# Shaping a minibinder against a BON domain-containing protein

The target, a BON domain-containing protein from Chloroflexota: MAGHKNPDSIRNQVEDLLFSYPPLRESHCPVSVSVRDGLVELNGIVRTSIMRDMAEVLAWSVPGVKEVVNNLLVDVEIEKAVAQRLAADERTRPWCTSLRVRVIRGKALLFGDVPEEAREAVLQVVKEIPGVLGVEFATQPMPL

The starting binder, 70 residues long: SEEDEKRIEDLAKRHGIPSGDFTSMLVLALKHSRKGQKDKLIKVLEKNFKEYPEYLKELIKVVEKHYENQ

The predicted pose of the binder on its target:
């Protein structure tokens, strides 16, 4: 390692570590790395909280890293938050057991049926959850 | 190390834990880690495997042994 701080060199090393791990590389989740003065920012979405936490550990392993800001969102945590909110909100609670949610890169798909008059309330409640970039009712059965 | 990866995978199988993606990340983290990162790694393990205390205990042993050999 040269003795000067090069954010592209640190960024490349962090990216090499993160994307040498095939499940992260092949998950199609967008993960980006930016580096400024030894400050590494991790942005994007991963599938699980352990992937988010381990990405931070890997970033800290690169020489020259002084601080890591982990802004990664986690699809599985968003899925849990959606289910919990639907069960808690008075507008959606009557229907929450008939709905299942899948979140992929922040896009929420709702599987199940609700009365027509309840659909807008369900969509609105889900849109309010941090990390939800879009929501719609699925037109096909939930994949296994 | 390949021995650590196999041990971690065997431990996951014994405890019925799906582990493949995590095992590779853990091995990579151990390969590239510095001594100051041991506590960070253990905190991550405790956070994510608190529902599997026997697996967690064995993972921590692997991590601590790795840093003793540094």
């Amino acid at each position: 390692m040269a003795g000067h701080k090069n954010p592209d060199s640190i960024r490349n090393q962090v990216e090499d570590l993160l994307f040498s791990y095939p499940p992260l590389r092949e998950s199609h989740c967008p993960v980006s790395v930016s580096v400024r003065d030894g400050l590494v920012e991790l942005n994007g979405i991963v599938r699980t909280s352990i992937m988010r936490d381990m990405a931070e550990v890997l970033a800290w392993s690169v020489p020259g890293v002084k601080e890591v800001v982990n802004n990664l969102l986690v699809d599985v945590e968003i899925e849990k938050a959606v289910a919990q909110r639907l069960a808690a909100d008075e507008r959606t609670r009557p229907w929450c057991t008939s709905l299942r949610v899948r979140v992929i890169r922040g896009k929420a798909l709702l599987f199940g049926d609700v009365p027509e008059e309840a659909r807008e309330a369900v969509l609105q409640v889900v849109k309010e959850i941090p990390g939800v970039l879009g929501v719609e009712f699925a037109t096909q059965p939930m994949p296994l | 190390s390949e021995e650590d990866e196999k041990r971690i995978e065997d431990l996951a199988k014994r405890h019925g834990i799906p582990s493949g993606d995590f095992t590779s990340m853990l091995v990579l983290a151990l390969k590239h880690s510095r001594k100051g990162q041991k506590d960070k790694l253990i905190k991550v393990l405790e956070k994510n495997f608190k529902e599997y205390p026997e697996y967690l205990k064995e993972l921590i042993k692997v991590v601590e042994k790795h840093y003793e050999n540094q």

The site centers on a target helix running from Ser49 to Ser61, which displays nonpolar Ile50, Met54, Val57, Leu58 and Trp60 alongside charged Arg52 and Asp53. Target Leu17, Tyr21 and Pro23 lie nearby. The binder meets this surface with helices 2 and 3 and neighboring loops.

Every structure and outcome here is a computed prediction, with no binding measured. Each mutant is built on the best design so far, called the baseline, and compared with it.

## Along the Ile50 to Met54 stretch and its flanks

We begin with Asp21Leu + Asn48Gln. Binder Asp21, in a loop, touches target Pro23 and hydrogen-bonds through its backbone to Tyr21; binder Asn48, in helix 3, bonds to target Ser49 and Asp53. The predicted affinity trails the baseline's. No reliable pose emerges, so it is only a guess that the longer glutamine misplaces its amide.

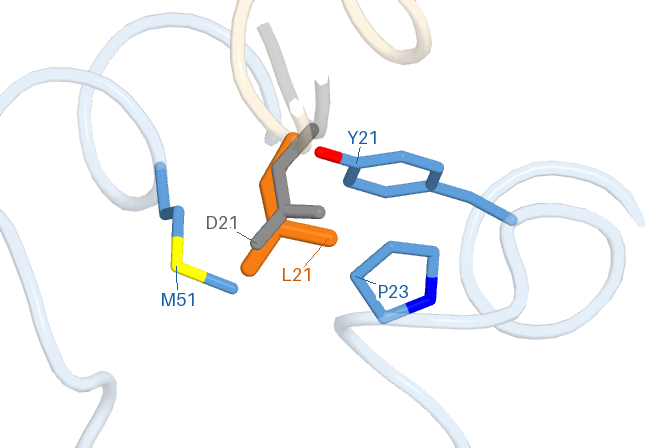
Asp21Leu overlaid on the baseline pose near target Tyr21, Pro23 and Met51, with the old side chain gray, the new one orange and the target blue. Dashes in these pictures mark polar contacts in a single prediction; a bond that most other predictions lack is treated as absent in the text.

Leu26Trp + Phe49Val changes a helix 2 leucine resting on target Met54 and a helix 3 ring resting on target Ile50. Set against the baseline, this mutant is a weaker predicted binder. Its placement is uncertain; either added bulk at 26 or lost bulk at 49 could disturb packing.

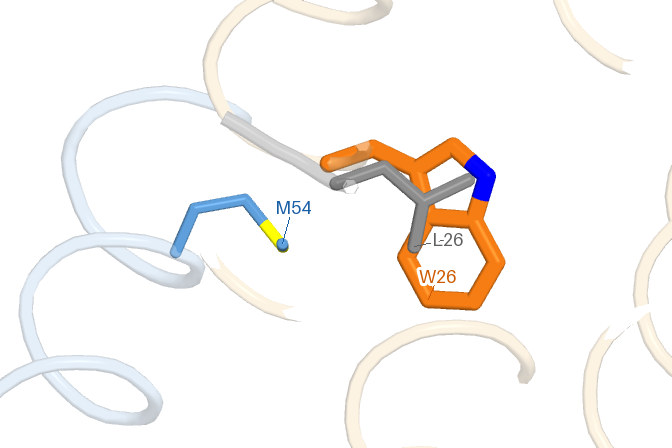
Leu26Trp beside target Met54.

In His32Lys + Leu41Pro, the original loop histidine contacts target Leu17, and the helix 3 leucine contacts target Met54. The prediction reads: probably a far worse binder. The model cannot place it convincingly. Proline lacks the backbone NH that a helix needs, making it the likelier cause, though the pair is not separated.

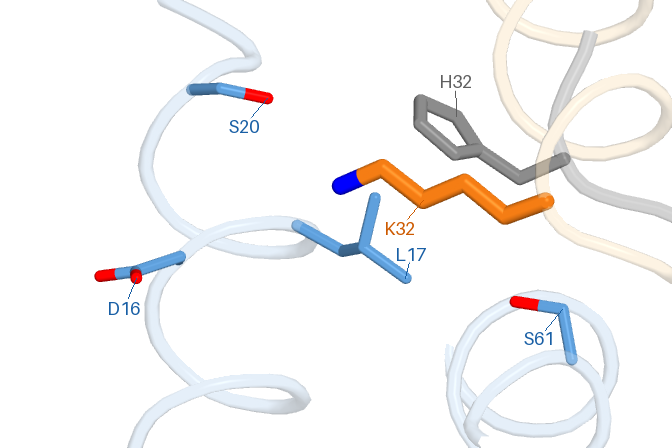
His32Lys overlaid on the baseline pose near target Asp16, Leu17, Ser20 and Ser61.

## Helix 2 and the nonpolar patch

Leu28Gly + Phe49Tyr alters binder contacts with target Leu58 and Ile50, respectively. Frankly, the modelled mutant looks like a wash. Gly28 only grazes the target, while Tyr49 still covers Ile50. The leucine seems dispensable here, and tyrosine presumably serves much as phenylalanine does.

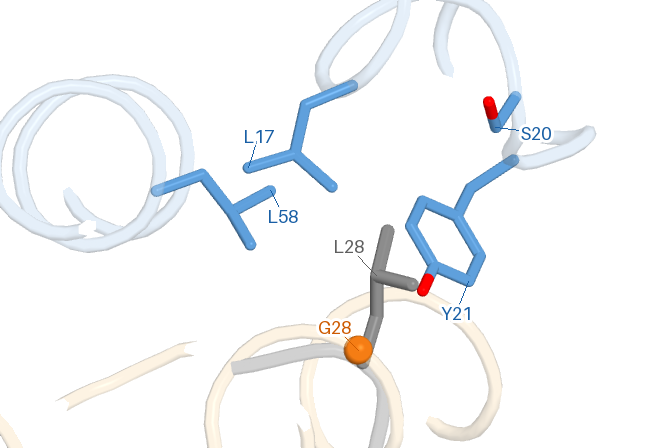
Leu28Gly among target Leu17, Ser20, Tyr21 and Leu58.

Next comes His32Asn + Gln37Met. Binder His32 touches target Leu17; binder Gln37, in helix 3, lies against target Trp60 and Ser61 and bonds to the Val57 backbone. In silico, the pair should leave affinity about unchanged. Asn32 keeps the Leu17 contact, and Met37 trades the hydrogen bond for packing against Val57, plausibly an even exchange.

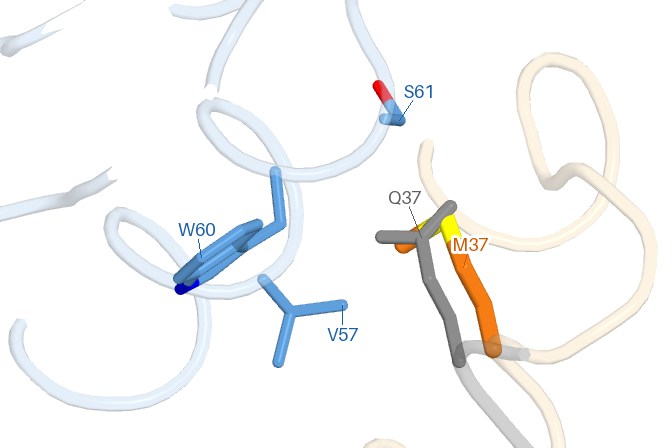
Gln37Met with target Val57, Trp60 and Ser61.

Ala29His + Phe49Trp enlarges two binder residues: a helix 2 alanine that just reaches target Met54, Val57 and Leu58, and the ring on target Ile50. Checked computationally, it looks like a large downgrade. No dependable pose remains. Histidine may crowd the nonpolar patch, or tryptophan may be too big for position 49.

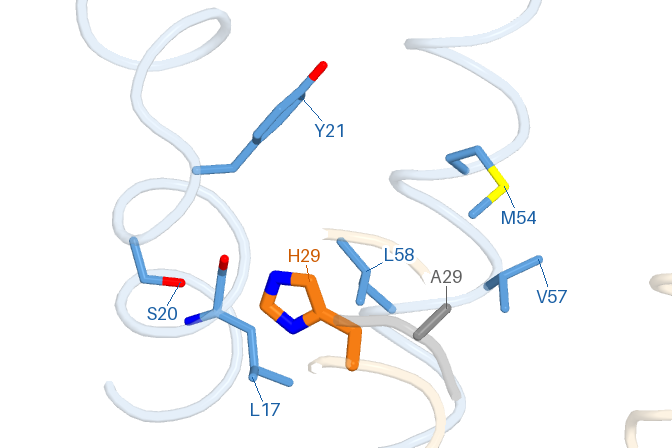
Ala29His overlaid on the baseline pose near target Tyr21, Met54, Val57 and Leu58.

Asp21Phe + Leu28Thr revisits the binder residues against target Tyr21 and Pro23, and against Leu58. Its predicted affinity roughly equals the baseline's. Phe21 keeps Pro23 but loses the backbone bond, and Thr28 still reaches Leu58. A large nonpolar group is thus tolerated at 21, which shifts suspicion for the first mutant toward Gln48.

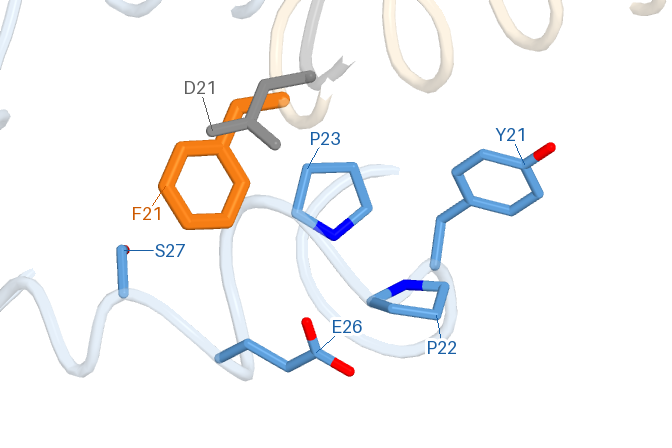
Asp21Phe near target Tyr21, Pro22 and Pro23.

Met25Ile + Asn48Asp replaces a helix 2 methionine nestled among target Tyr21, Met51 and Met54, along with the asparagine bonded to target Ser49 and Asp53. The mutant is predicted to bind about as well as the baseline. Ile25 exchanges Met51 for Leu58, staying in nonpolar company. Asp48 loses the hydrogen bonds and sits near the like-charged Asp53; the contacts do not explain why this costs so little.

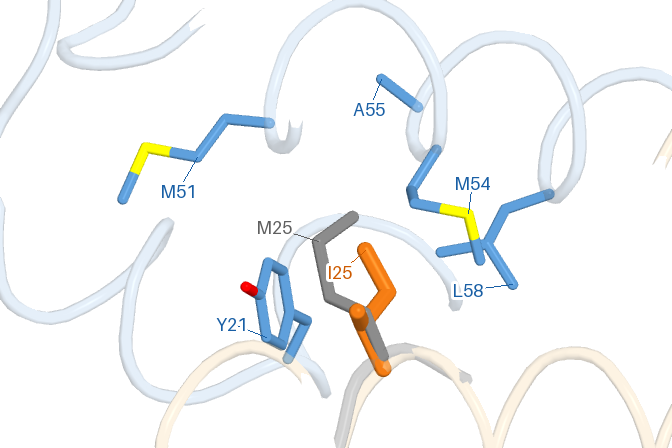
Met25Ile among target Tyr21, Met51, Met54 and Leu58.

Met25Arg + His32Asn changes that same methionine and the histidine on target Leu17. The computed verdict: probably a much worse binder. It finds no trustworthy pose. Since Asn32 is tolerated in an earlier mutant, the likely cause is a charge forced into the nonpolar surroundings of position 25.

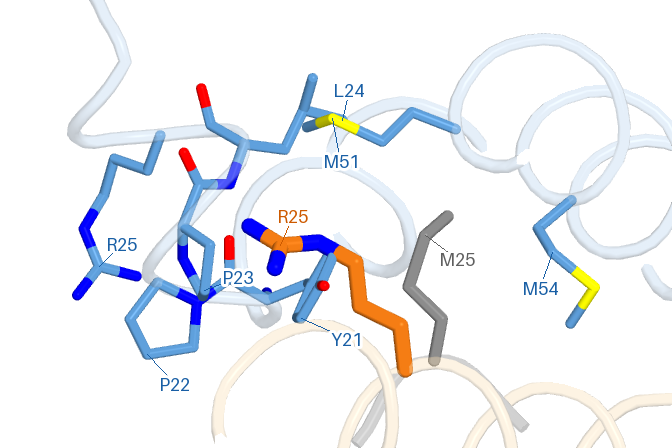
Met25Arg overlaid on the baseline pose near target Tyr21, Pro23, Met51 and Met54.

## Helix 3 beside Asp53 and Trp60

Lys40Arg + Asn48His changes a helix 3 lysine lying on target Trp60 and the asparagine bonded to target Ser49 and Asp53. This mutant looks like an improvement in the model, and it becomes the baseline. Arg40 stays on Trp60, while His48 bonds to Asp53 and packs against Ser49 and Ile50. Binder Phe22 also gains target Met54, and binder Gln37 moves its bond to the Trp60 backbone. Histidine may help by combining a donor with a flat ring, but arginine could contribute too.

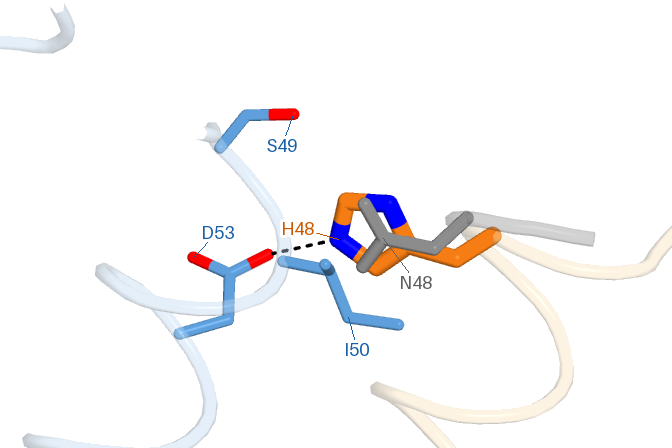
Asn48His with target Ser49, Ile50 and Asp53.

Gln37Lys + Arg40Val replaces two binder residues on target Trp60, the glutamine also touching Ser61. In silico, affinity should hardly change. Lys37 keeps only its packing on Trp60, while binder Val40, Leu41 and Val44 all gain target Val57. Nonpolar contact may offset the lost hydrogen bond.

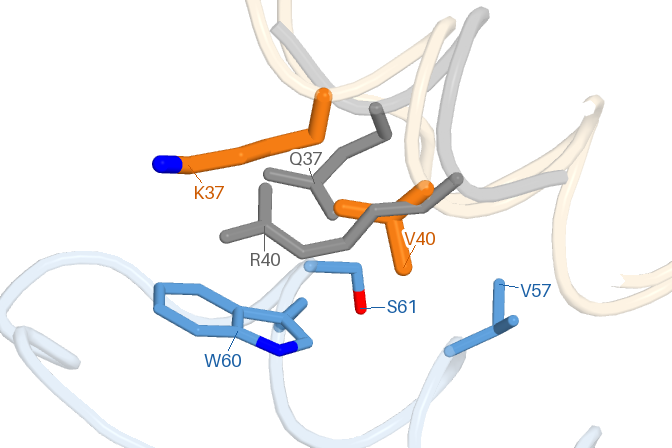
Gln37Lys + Arg40Val with target Val57, Trp60 and Ser61.

Glu5Arg + His32Asn pairs a helix 1 residue that makes no lasting target contact with the histidine on target Leu17. Checked in the model, it looks like a draw. Arg5 stays clear of the interface and Asn32 retains Leu17, supporting the earlier suspicion of Arg25.

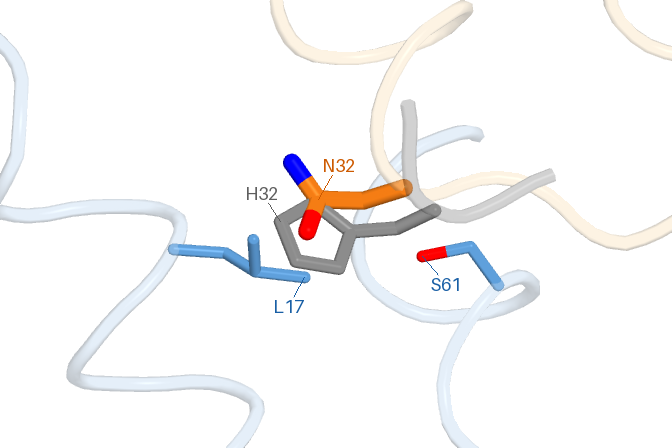
His32Asn with target Leu17 and Ser61.

Ala29Tyr + Lys47His changes the alanine over the nonpolar patch and a helix 3 lysine that forms a salt bridge with target Asp53, close to Arg52. Predicted affinity falls below the baseline's. Tyr29 reaches target Val57, Leu58 and Ser61, but His47 only brushes Asp53, and binder Gln37 and Val44 lose contacts. The large ring may wedge helix 3 away, although the missing salt bridge could also matter.

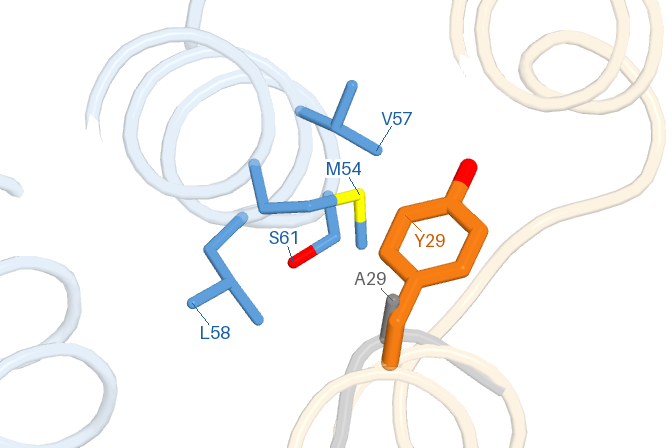
Ala29Tyr with target Met54, Val57, Leu58 and Ser61.

## The start of helix 2 and the rim

In Phe22Met + Arg34Gly, the original helix 2 ring covers target Ile50 and Met54, and the loop arginine bonds to the target Trp60 backbone. Against the baseline, the mutant is an equivalent predicted binder. Met22 retains Ile50, and Gly34 makes no persistent contact. The arginine's bond appears optional here.

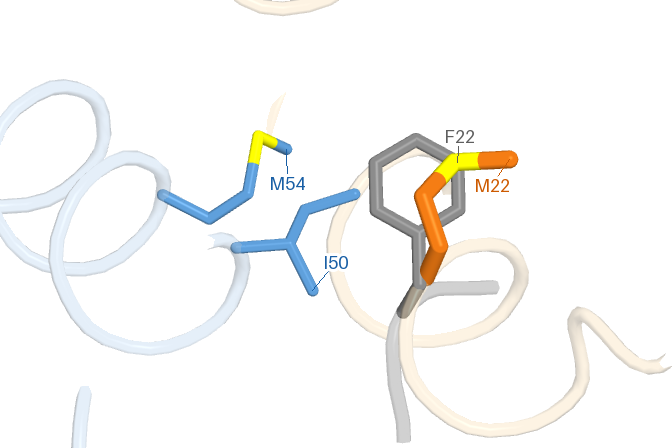
Phe22Met with target Ile50 and Met54.

Phe22Val + His48Val shrinks that ring and the histidine bonded to target Asp53. The prediction: probably a worse binder. Val22 scarcely reaches the target, Val48 keeps only Ile50, and binder Leu41 loses target Met54. Short, branched valines probably leave this corner underfilled, and valine cannot replace histidine's hydrogen bond.

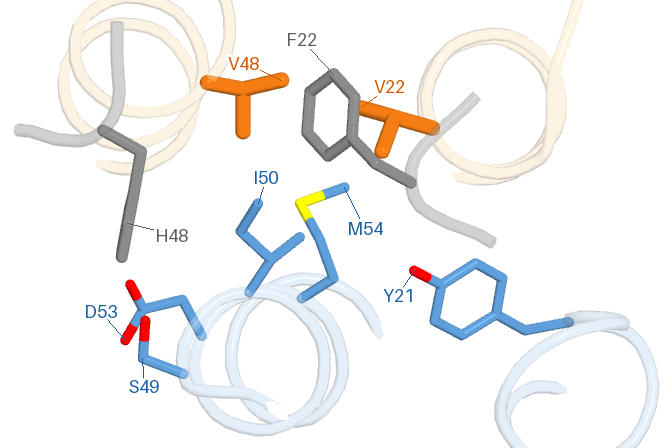
His48Val + Phe22Val near target Tyr21, Ser49, Ile50, Asp53 and Met54.

Asp21Ser + Lys47Ile replaces an aspartate that now only skims target Pro23 and Met51, and the lysine paired with target Asp53. On balance, the modelled mutant looks like a wash. Ser21 packs against target Tyr21 and Pro23 and hydrogen-bonds to Tyr21, while Ile47 leaves the interface. Either the salt bridge is worth little, or serine makes up for it.

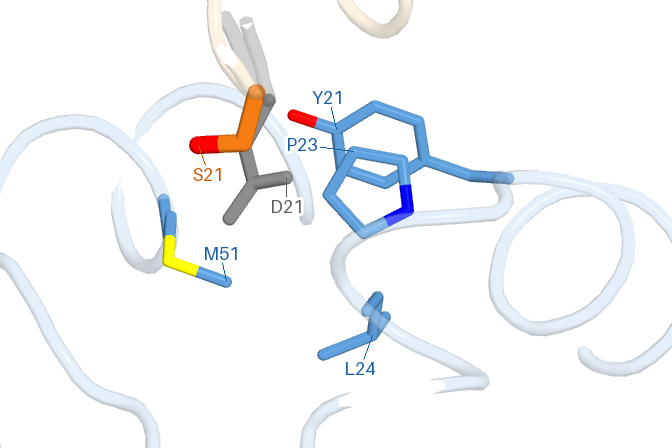
Asp21Ser near target Tyr21, Pro23, Leu24 and Met51.

Glu5Lys + Leu26Arg changes the remote glutamate and a leucine now in only faint contact with target Met54. In silico, affinity should stay about the same. Neither new side chain holds on to the target. Position 26 seems peripheral enough to accept a flexible, charged residue, unlike its neighbor 25.

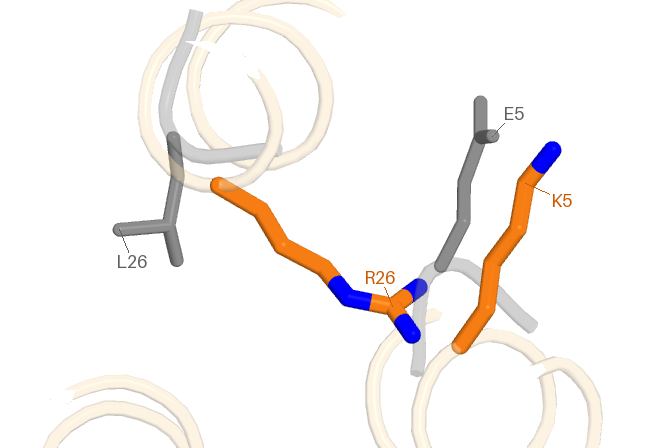
Leu26Arg + Glu5Lys, with the baseline binder overlaid on the new pose and no target residue near enough to draw.

## Around Leu58 and Ser61

Ala29Pro + Gln37Met replaces the alanine just reaching target Met54, Val57 and Leu58, and the glutamine on target Trp60 and Ser61. Checked in silico, it looks like an upgrade, and both substitutions are carried forward. Pro29 packs against Leu58, and Met37 against Val57 and Ser61. Binder Met25 gains target Ile50 and a backbone bond to Tyr21, while binder Phe22 loses its contacts. Compact proline may fill space that larger rings overfill, and may reseat helix 2. Met37's earlier neutral showing hints at proline's role, but that was on a different baseline.

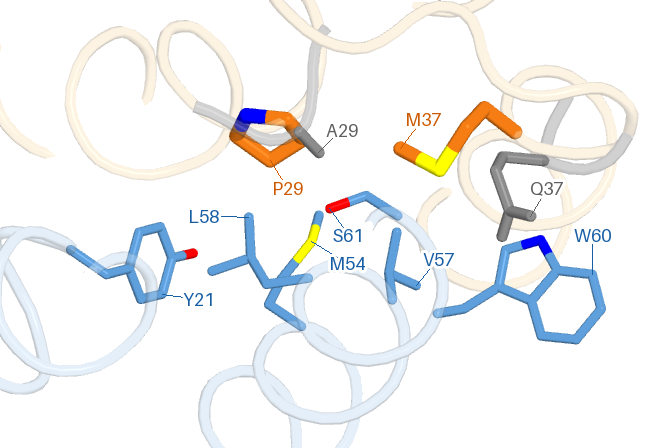
Gln37Met + Ala29Pro with target Tyr21, Met54, Val57, Leu58, Trp60 and Ser61.

His32Arg + Lys35Pro changes two loop residues: the histidine now against target Leu17 and Ser61, and a lysine grazing target Trp60. Predicted affinity exceeds the baseline's, so both are kept. Arg32 preserves the packing and adds a hydrogen bond to Ser61, and binder Arg40 gains target Val57. Pro35 still hardly meets the target but may stiffen the loop; the credit cannot be divided. Arginine's fit also suggests that charge alone does not explain the earlier Lys32 + Pro41 result.

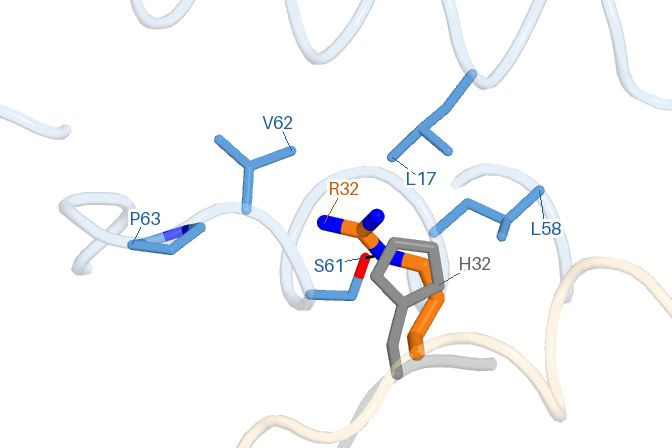
His32Arg with target Leu17, Leu58, Ser61, Val62 and Pro63.

## What the target asks of a binder

The best design overall is this last mutant: SEEDEKRIEDLAKRHGIPSGDFTSMLVLPLKRSRPGMKDRLIKVLEKHFKEYPEYLKELIKVVEKHYENQ

It carries Ala29Pro + His32Arg + Lys35Pro + Gln37Met + Lys40Arg + Asn48His. It is predicted to bind far better than the starting design, and its interface is modelled with confidence.

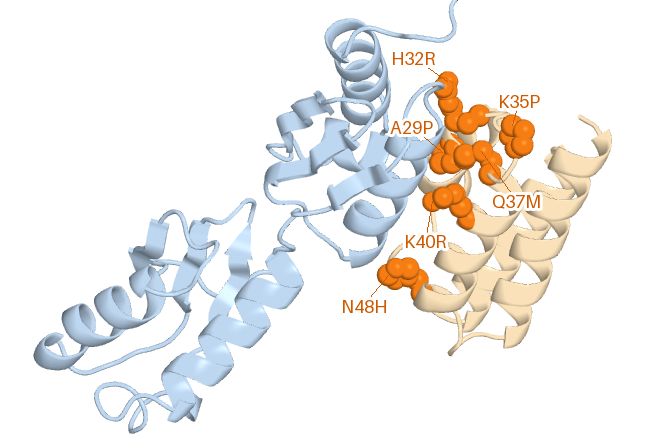
The final complex, with the target pale blue, the binder pale orange and the side chains that differ from the start as orange spheres.

The predictions favor a nonpolar center. Binder Met25, Leu28, Pro29, Met37, Leu41 and Val44 together cover target Tyr21, Ile50, Met54, Val57, Leu58 and Trp60. Position 25 suits methionine or isoleucine, 29 a compact residue, and 49, on target Ile50, phenylalanine or tyrosine.

At the edges, they favor side chains that both pack and donate hydrogen bonds: binder His48 toward target Asp53, and binder Arg32 toward target Ser61. Binder Arg40 lies across target Val57 and Trp60. Binder Arg34 bonds to the target backbone and Lys47 pairs with target Asp53, though both can be replaced in some mutants without a predicted loss. Binder positions 5, 21 and 28 also tolerate varied side chains.

The predictions argue against a charge at 25, large rings at 29, proline at 41 within helix 3, and valines at both 22 and 48. They also cast doubt on glutamine at 48, tryptophan at 26, and valine or tryptophan at 49. All of these appear only in paired substitutions, so each warning remains an inference.